Scientist: The target is a YdhG-like domain-containing protein, and its site sets aromatic side chains among lysines and arginines. How does a nanobody cover those rings while accommodating the charges around them?

Target sequence: MRAVRKFEQAERQLPGAPLQSELDTLLAPLPEPAAALARRLVALVAAHPGLSGEVKTGWKSINFRHAKAGHVCALFPHPDRVSLYFEQGRLLDNDHGLFQGEGLKKGRFIRMLPGAEIPIDIIGILIAEAIALQR

Starting nanobody: EVQLVESGGGLVQAGGSLRLSCAASGFVSDYIEAGWYRQAPGKQRVVVASINIFGSTDYANSVKGRFTISRDNAKNTVYLQMNSLKPEDTAVYYCARLLSLRSDGYDSWGQGTQVTVSS

Predicted starting complex, target first:
Amino acid sequence: MRAVRKFEQAERQLPGAPLQSELDTLLAPLPEPAAALARRLVALVAAHPGLSGEVKTGWKSINFRHAKAGHVCALFPHPDRVSLYFEQGRLLDNDHGLFQGEGLKKGRFIRMLPGAEIPIDIIGILIAEAIALQR
Amino acid sequence: EVQLVESGGGLVQAGGSLRLSCAASGFVSDYIEAGWYRQAPGKQRVVVASINIFGSTDYANSVKGRFTISRDNAKNTVYLQMNSLKPEDTAVYYCARLLSLRSDGYDSWGQGTQVTVSS
């Protein structure tokens, strides 16, 4: 009882952040620039109010959920980039011009490269819009 | 709503090759991950290979270097190229898709195709 409760608390350092050990495992195969970018993006998205992240080792992603909206977005790391994926991205505003994935029926993503500027404000707006889509 | 149909199974001699196909029909949607699983007689169904929406692949240790997962998005088809087949590869092979990140596991499964590898 004490160990189970302490184990769950000890593995999460910030509200909303995924378990560090699972994140380390997911990112271990990646080159350092991509892994570093992924960690920065996880920190950015996890800081959004009401989101919590979870590593999905089978999907090779970090999934973010909102208590009321359910699934909101996911980060998919690659050896040379990280993609921020919105499952209903077709319904989100695209005046920013950053969305890719026109071959997808509903999903859209933003591809981010190590060393490039992260579009922090646009990401925040898109997350807020994705939460609002819950209908 | 999406229907998955496996094909390409059969009887093959050890050391031979087969190419499995998993065609999607009906209401075809985006998928987060597509995978091949297999179930040998008396064993549990286990993952063989997977490919995610961005093309990243993963393989069971027992098939690395021998099997290759690939896809043709224009045909809504995922393939498993199986080379250097061994009798222990004998199983029913299933394809599966994870359609939504809201799910805890694969949402859609094919009916399975038998692969039999004779010594």

Colleague: We can compare mutants, each against the best design so far, the reference. Every structure and binding outcome here is computed, and none is measured. Numbering is sequential along each chain, with no antibody scheme.

Scientist: True or false: R102->G with S103->L, in CDR3, is predicted to outperform the starting design.

Colleague: False, it underperforms. Binder R102 lies against target H71 and hydrogen-bonds to the backbone of A69 and H71, while binder S103 grazes target W59. The mutant has no reliable pose. Losing the arginine's contacts may matter, but the substitutions aren't separated.

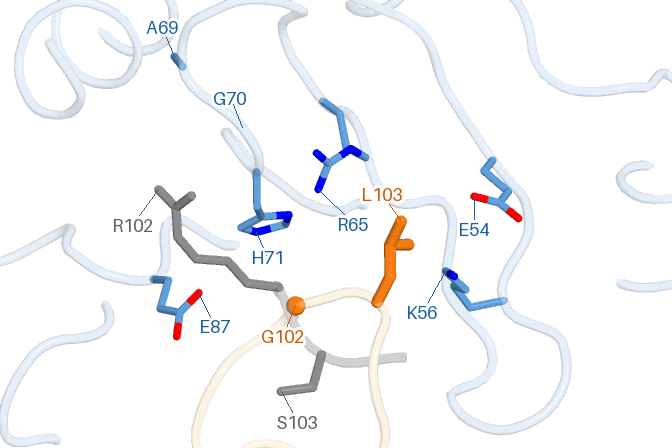
R102->G and S103->L near target A69 and H71, with old side chains gray, new ones orange and target residues blue. These views use one predicted model apiece and draw its polar contacts as dashes; the text goes by what most predictions agree on, which may be fewer bonds.

Scientist: Is I53->F in CDR2, with R102->F, a stronger or weaker predicted binder?

Colleague: Much weaker. Binder I53 nestles against target F76, Y85 and L104, where a phenyl ring may be too bulky. The arginine's hydrogen-bonding group goes too, and no dependable pose emerges to tell these effects apart.

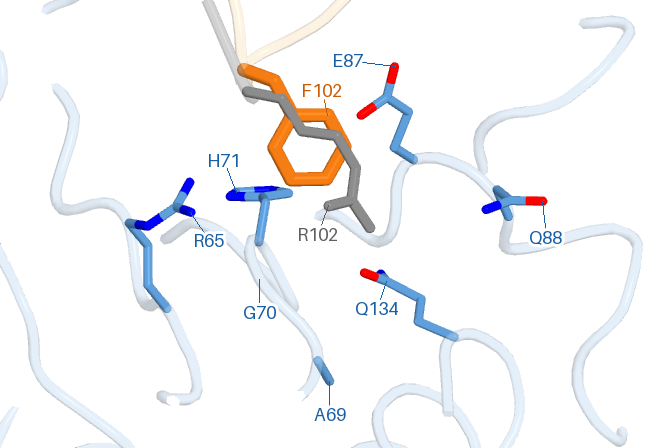
R102->F near target A69, H71 and E87.

Scientist: I need predicted binding at least as good as the reference's. Does I53->K with D58->Y, both in CDR2, clear that bar?

Colleague: No, it falls far short, and its placement is uncertain. Lysine would bring charge into the hydrophobic surroundings of binder I53, while tyrosine replaces an acid resting against target K60. Either could be costly.

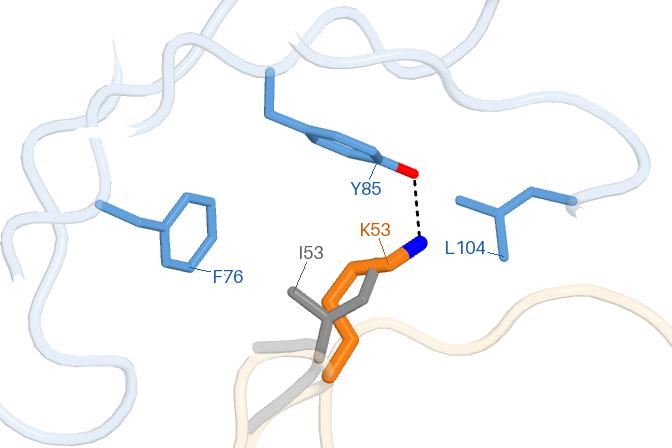
I53->K beside target F76, Y85 and L104.

Scientist: Does F54->L in CDR2, with L98->F in CDR3, outperform the reference?

Colleague: No, it is predicted to underperform. Binder F54 lies across the target's strands, touching F76, H78, S83, Y85 and F109, and binder L98 meets target W59. Both replacements stay hydrophobic, so I suspect shape, though there is no trustworthy pose to check.

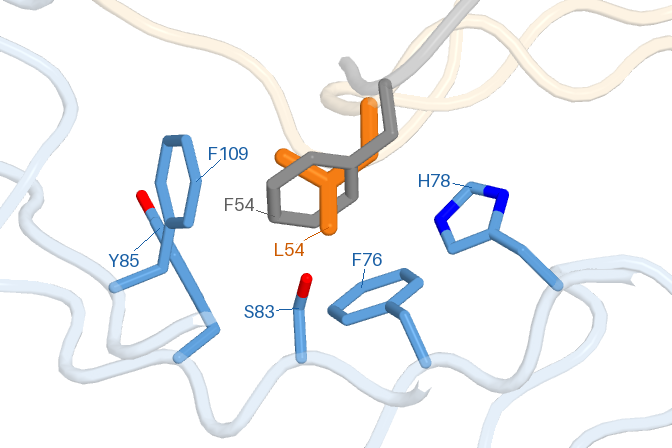
F54->L among target F76, H78, S83, Y85 and F109.

Scientist: Is F54->V alone tolerated without loss of predicted affinity?

Colleague: Yes, and predicted affinity even improves greatly, so this becomes the reference. Valine keeps the contacts with target F76, S83, Y85 and F109, while binder S56 takes over against target H78. A compact, branched side chain may fit this patch better. The gain comes although binder D58 leaves target K60, and binder S100 and L101 lose hydrogen bonds to target E87.

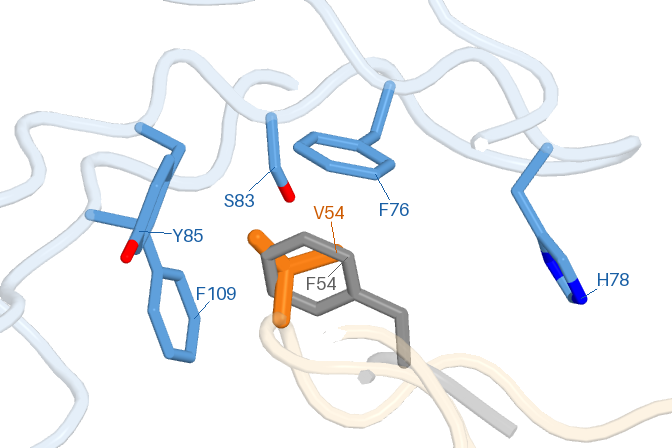
F54->V among target F76, H78, S83, Y85 and F109.

Scientist: True or false: V54->I with neighbouring G55->Q would beat this reference.

Colleague: False, its modelled binding is weaker. The pose shifts, and isoleucine touches target F76 and H78 but misses S83, Y85 and F109. Glutamine finds no steady partner where glycine brushes target R81. New contacts with target K105, W59 and K60 apparently don't compensate.

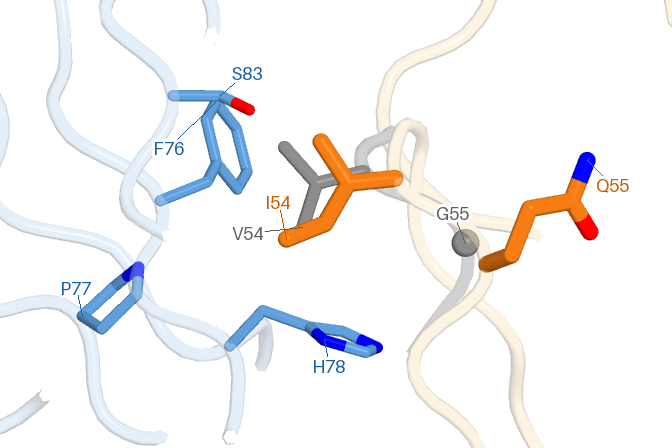
V54->I and G55->Q near target F76, H78 and S83, with the old binder laid onto the new pose.

Scientist: Is T57->K in CDR2, with R102->Y, expected to bind more strongly or more weakly?

Colleague: Far more weakly, with no settled pose. In this reference, binder T57 hydrogen-bonds through its backbone to target H78, and binder R102 only skims target H71. Lysine might be unwelcome on this basic surface, but its effect isn't isolated.

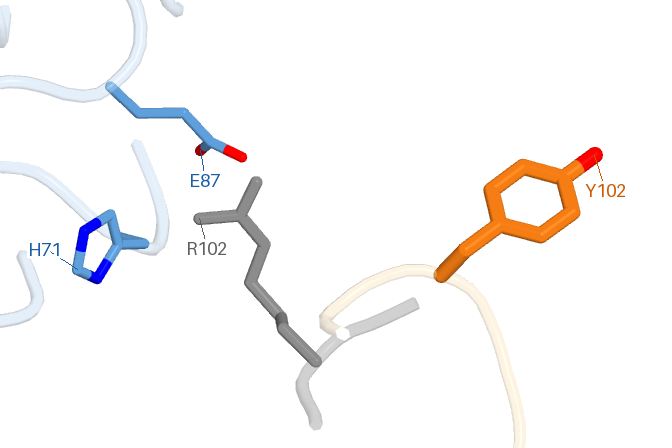
R102->Y near target H71 and E87, with the mutant laid onto the reference pose.

Scientist: Does L101->S with R102->K, in CDR3, at least match the reference?

Colleague: No, its predicted binding falls well short. Binder L101 rests on target W59, and a small polar serine would probably cover that ring poorly. Lysine preserves the arginine's charge and seems the milder change, but no reliable pose confirms that.

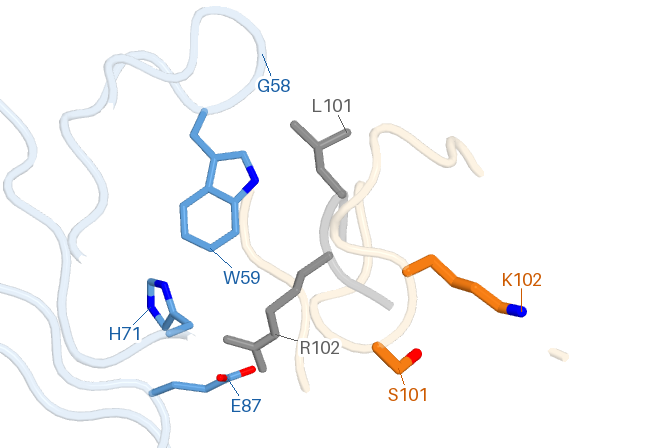
L101->S and R102->K near target W59 and H71, with the mutant laid onto the reference pose.

Scientist: Does E33->I, in CDR1, outperform the reference?

Colleague: No, they are predicted to perform about alike, so the reference stays. The glutamate has no steady contact here, whereas isoleucine reaches target W59. The pose also shifts: CDR2 gains contacts with target W59 and K60, but binder V54 loses target S83 and Y85, and binder S56 loses target H78. Gains and losses may cancel.

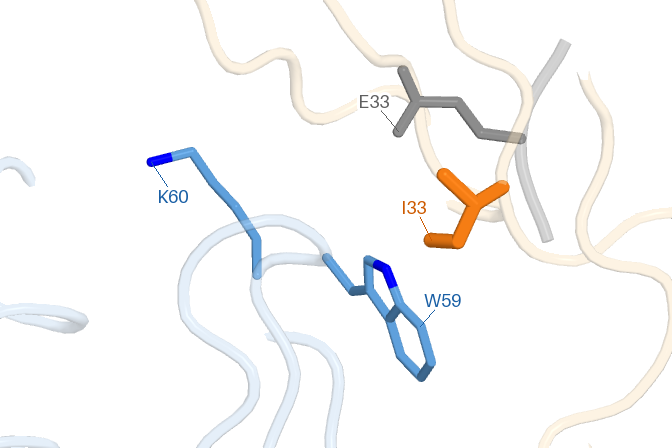
E33->I beside target W59 and K60.

Scientist: Is I32->L in CDR1, with V54->W, tolerated?

Colleague: No, predicted affinity drops sharply, and the binder can't be placed with confidence. Leucine reshapes a side chain touching target W59. Tryptophan is much larger than valine and could crowd target F76, Y85 and F109.

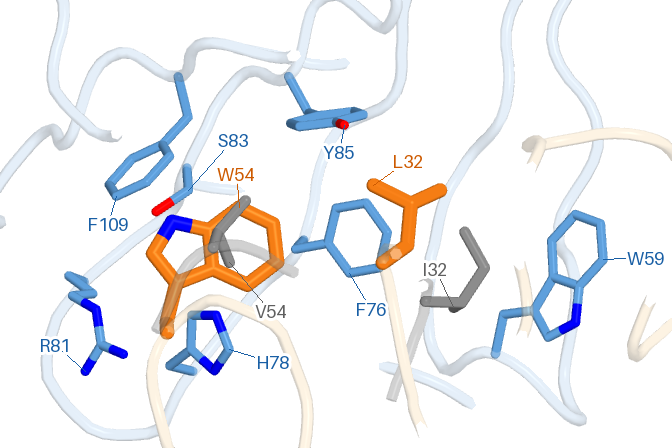
V54->W and I32->L near target W59, F76, Y85 and F109.

Scientist: True or false: V54->G, with Y106->F in CDR3, would outperform the reference.

Colleague: False, it is computed to bind far worse, without a convincing pose. Glycine removes the side chain that meets the target's aromatic patch. Binder Y106 has no lasting target contact, though changing it could affect its own loop.

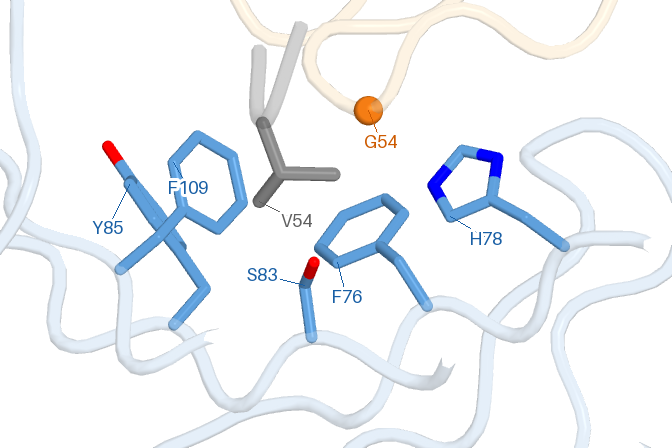
V54->G among target F76, H78, S83, Y85 and F109.

Scientist: And V54->G with V28->T in CDR1: stronger or weaker?

Colleague: Much weaker in the prediction, again with no clear pose. Binder V28 only grazes target K105. Both glycine mutants fare badly, which points toward lost valine packing, although neither isolates it.

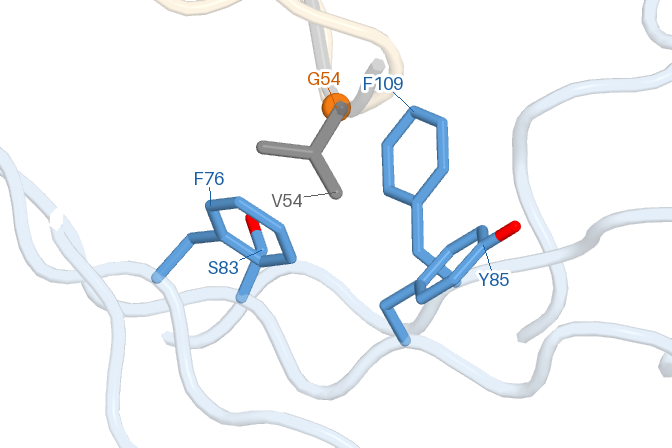
V54->G near target F76, S83, Y85 and F109, with the mutant laid onto the reference pose.

Scientist: Does D30->I, in CDR1, meet the bar the reference sets?

Colleague: No, it misses by a wide predicted margin and has no dependable pose. Binder D30 lies against target L104 and K105 and hydrogen-bonds to the backbone of K105, K106 and G107. Isoleucine's side chain cannot make those bonds, so an anchor on that target loop is probably lost.

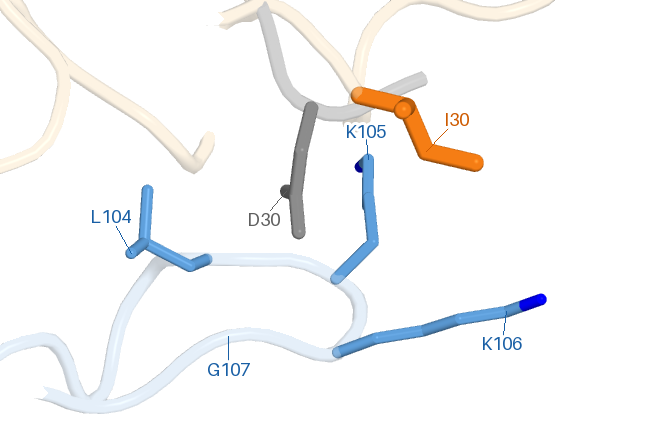
D30->I beside target L104, K105, K106 and G107, with the mutant laid onto the reference pose.

Scientist: Does I32->F do better than the reference?

Colleague: No, its expected binding is worse. Phenylalanine keeps isoleucine's contact with target W59 and adds Y85, while the backbone of binder V54 gains a hydrogen bond to target R111. The contacts don't explain this result.

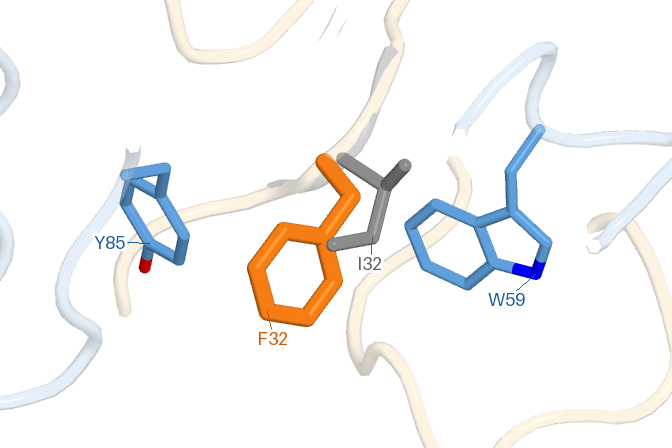
I32->F beside target W59 and Y85.

Scientist: Is S56->D in CDR2, with R102->Y, tolerated without loss of predicted affinity?

Colleague: Yes, predicted affinity even improves, and both enter the reference. Aspartate stays against target H78 and turns serine's hydrogen bond with target R81 into a salt bridge. The backbone of binder V54 also bonds to target R111. Tyrosine makes no steady contact where arginine skims target H71, so the salt bridge is a plausible cause, though not an isolated one.

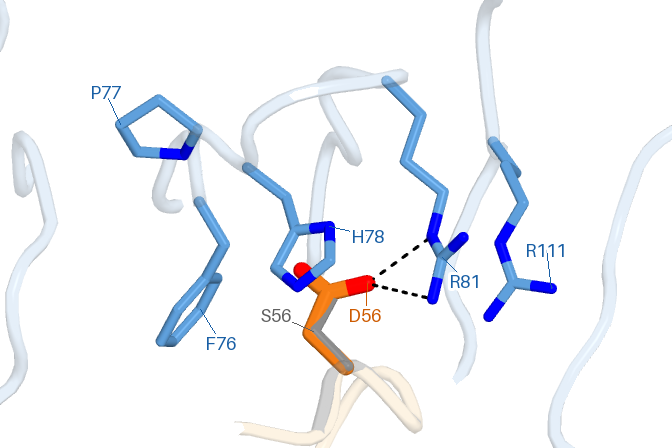
S56->D near target H78, R81 and R111.

Scientist: True or false: S29->D with E33->I, both in CDR1, would outperform that reference.

Colleague: True, it is predicted to bind better, and both are kept. Serine merely brushes target K105, whereas aspartate forms a salt bridge with target K106. Isoleucine adds packing on target W59 that glutamate lacks. E33->I alone is about neutral in the earlier reference, which hints at the aspartate, but the backgrounds differ.

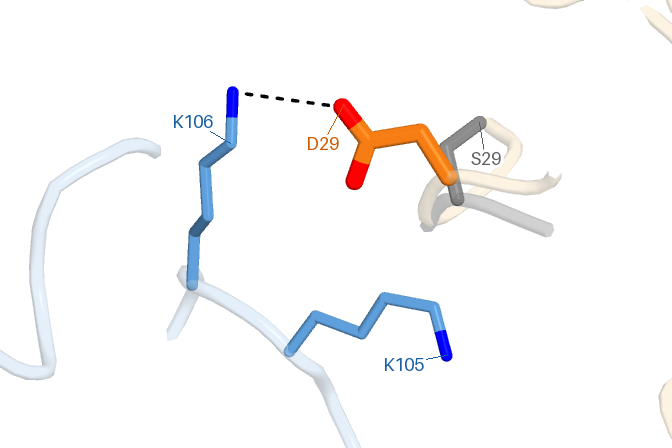
S29->D beside target K105 and K106.

Scientist: Which design ranks best overall?

Colleague: That one, carrying S29->D, E33->I, F54->V, S56->D and R102->Y. Its predicted binding is far better than the start's, and its interface is confidently modelled.

Final nanobody: EVQLVESGGGLVQAGGSLRLSCAASGFVDDYIIAGWYRQAPGKQRVVVASINIVGDTDYANSVKGRFTISRDNAKNTVYLQMNSLKPEDTAVYYCARLLSLYSDGYDSWGQGTQVTVSS

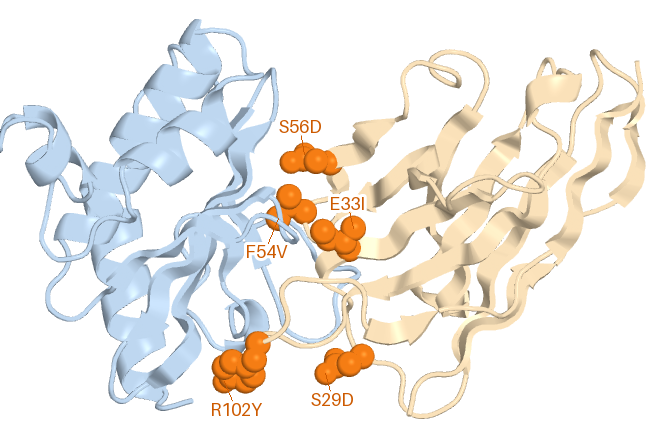
The whole final complex, with the target pale blue, the binder pale orange and side chains that differ from the start as orange spheres.

Scientist: So what does this target want from a binder?

Colleague: The predictions favor aliphatic side chains against its rings. Binder I53 and V54 cover the patch around target F76 and Y85, with valine at 54 the clearest single gain. Binder I32, I33, L98 and L101 gather around target W59.

Around that core, they favor aspartates. Binder D30 holds the backbone of target K105 and K106, and binder D104 holds that of target T57, G58 and W59. Binder D29, D56 and D58 pair with target K106, R81 and K60, respectively. Binder position 102 needs no steady contact in this design.

They disfavor phenylalanine at binder positions 32 and 54, and isoleucine at 30. Less certainly, since the evidence comes from paired substitutions, they argue against glycine or other larger side chains at 54, phenylalanine at 53, lysine at 53 or 57, and serine at 101.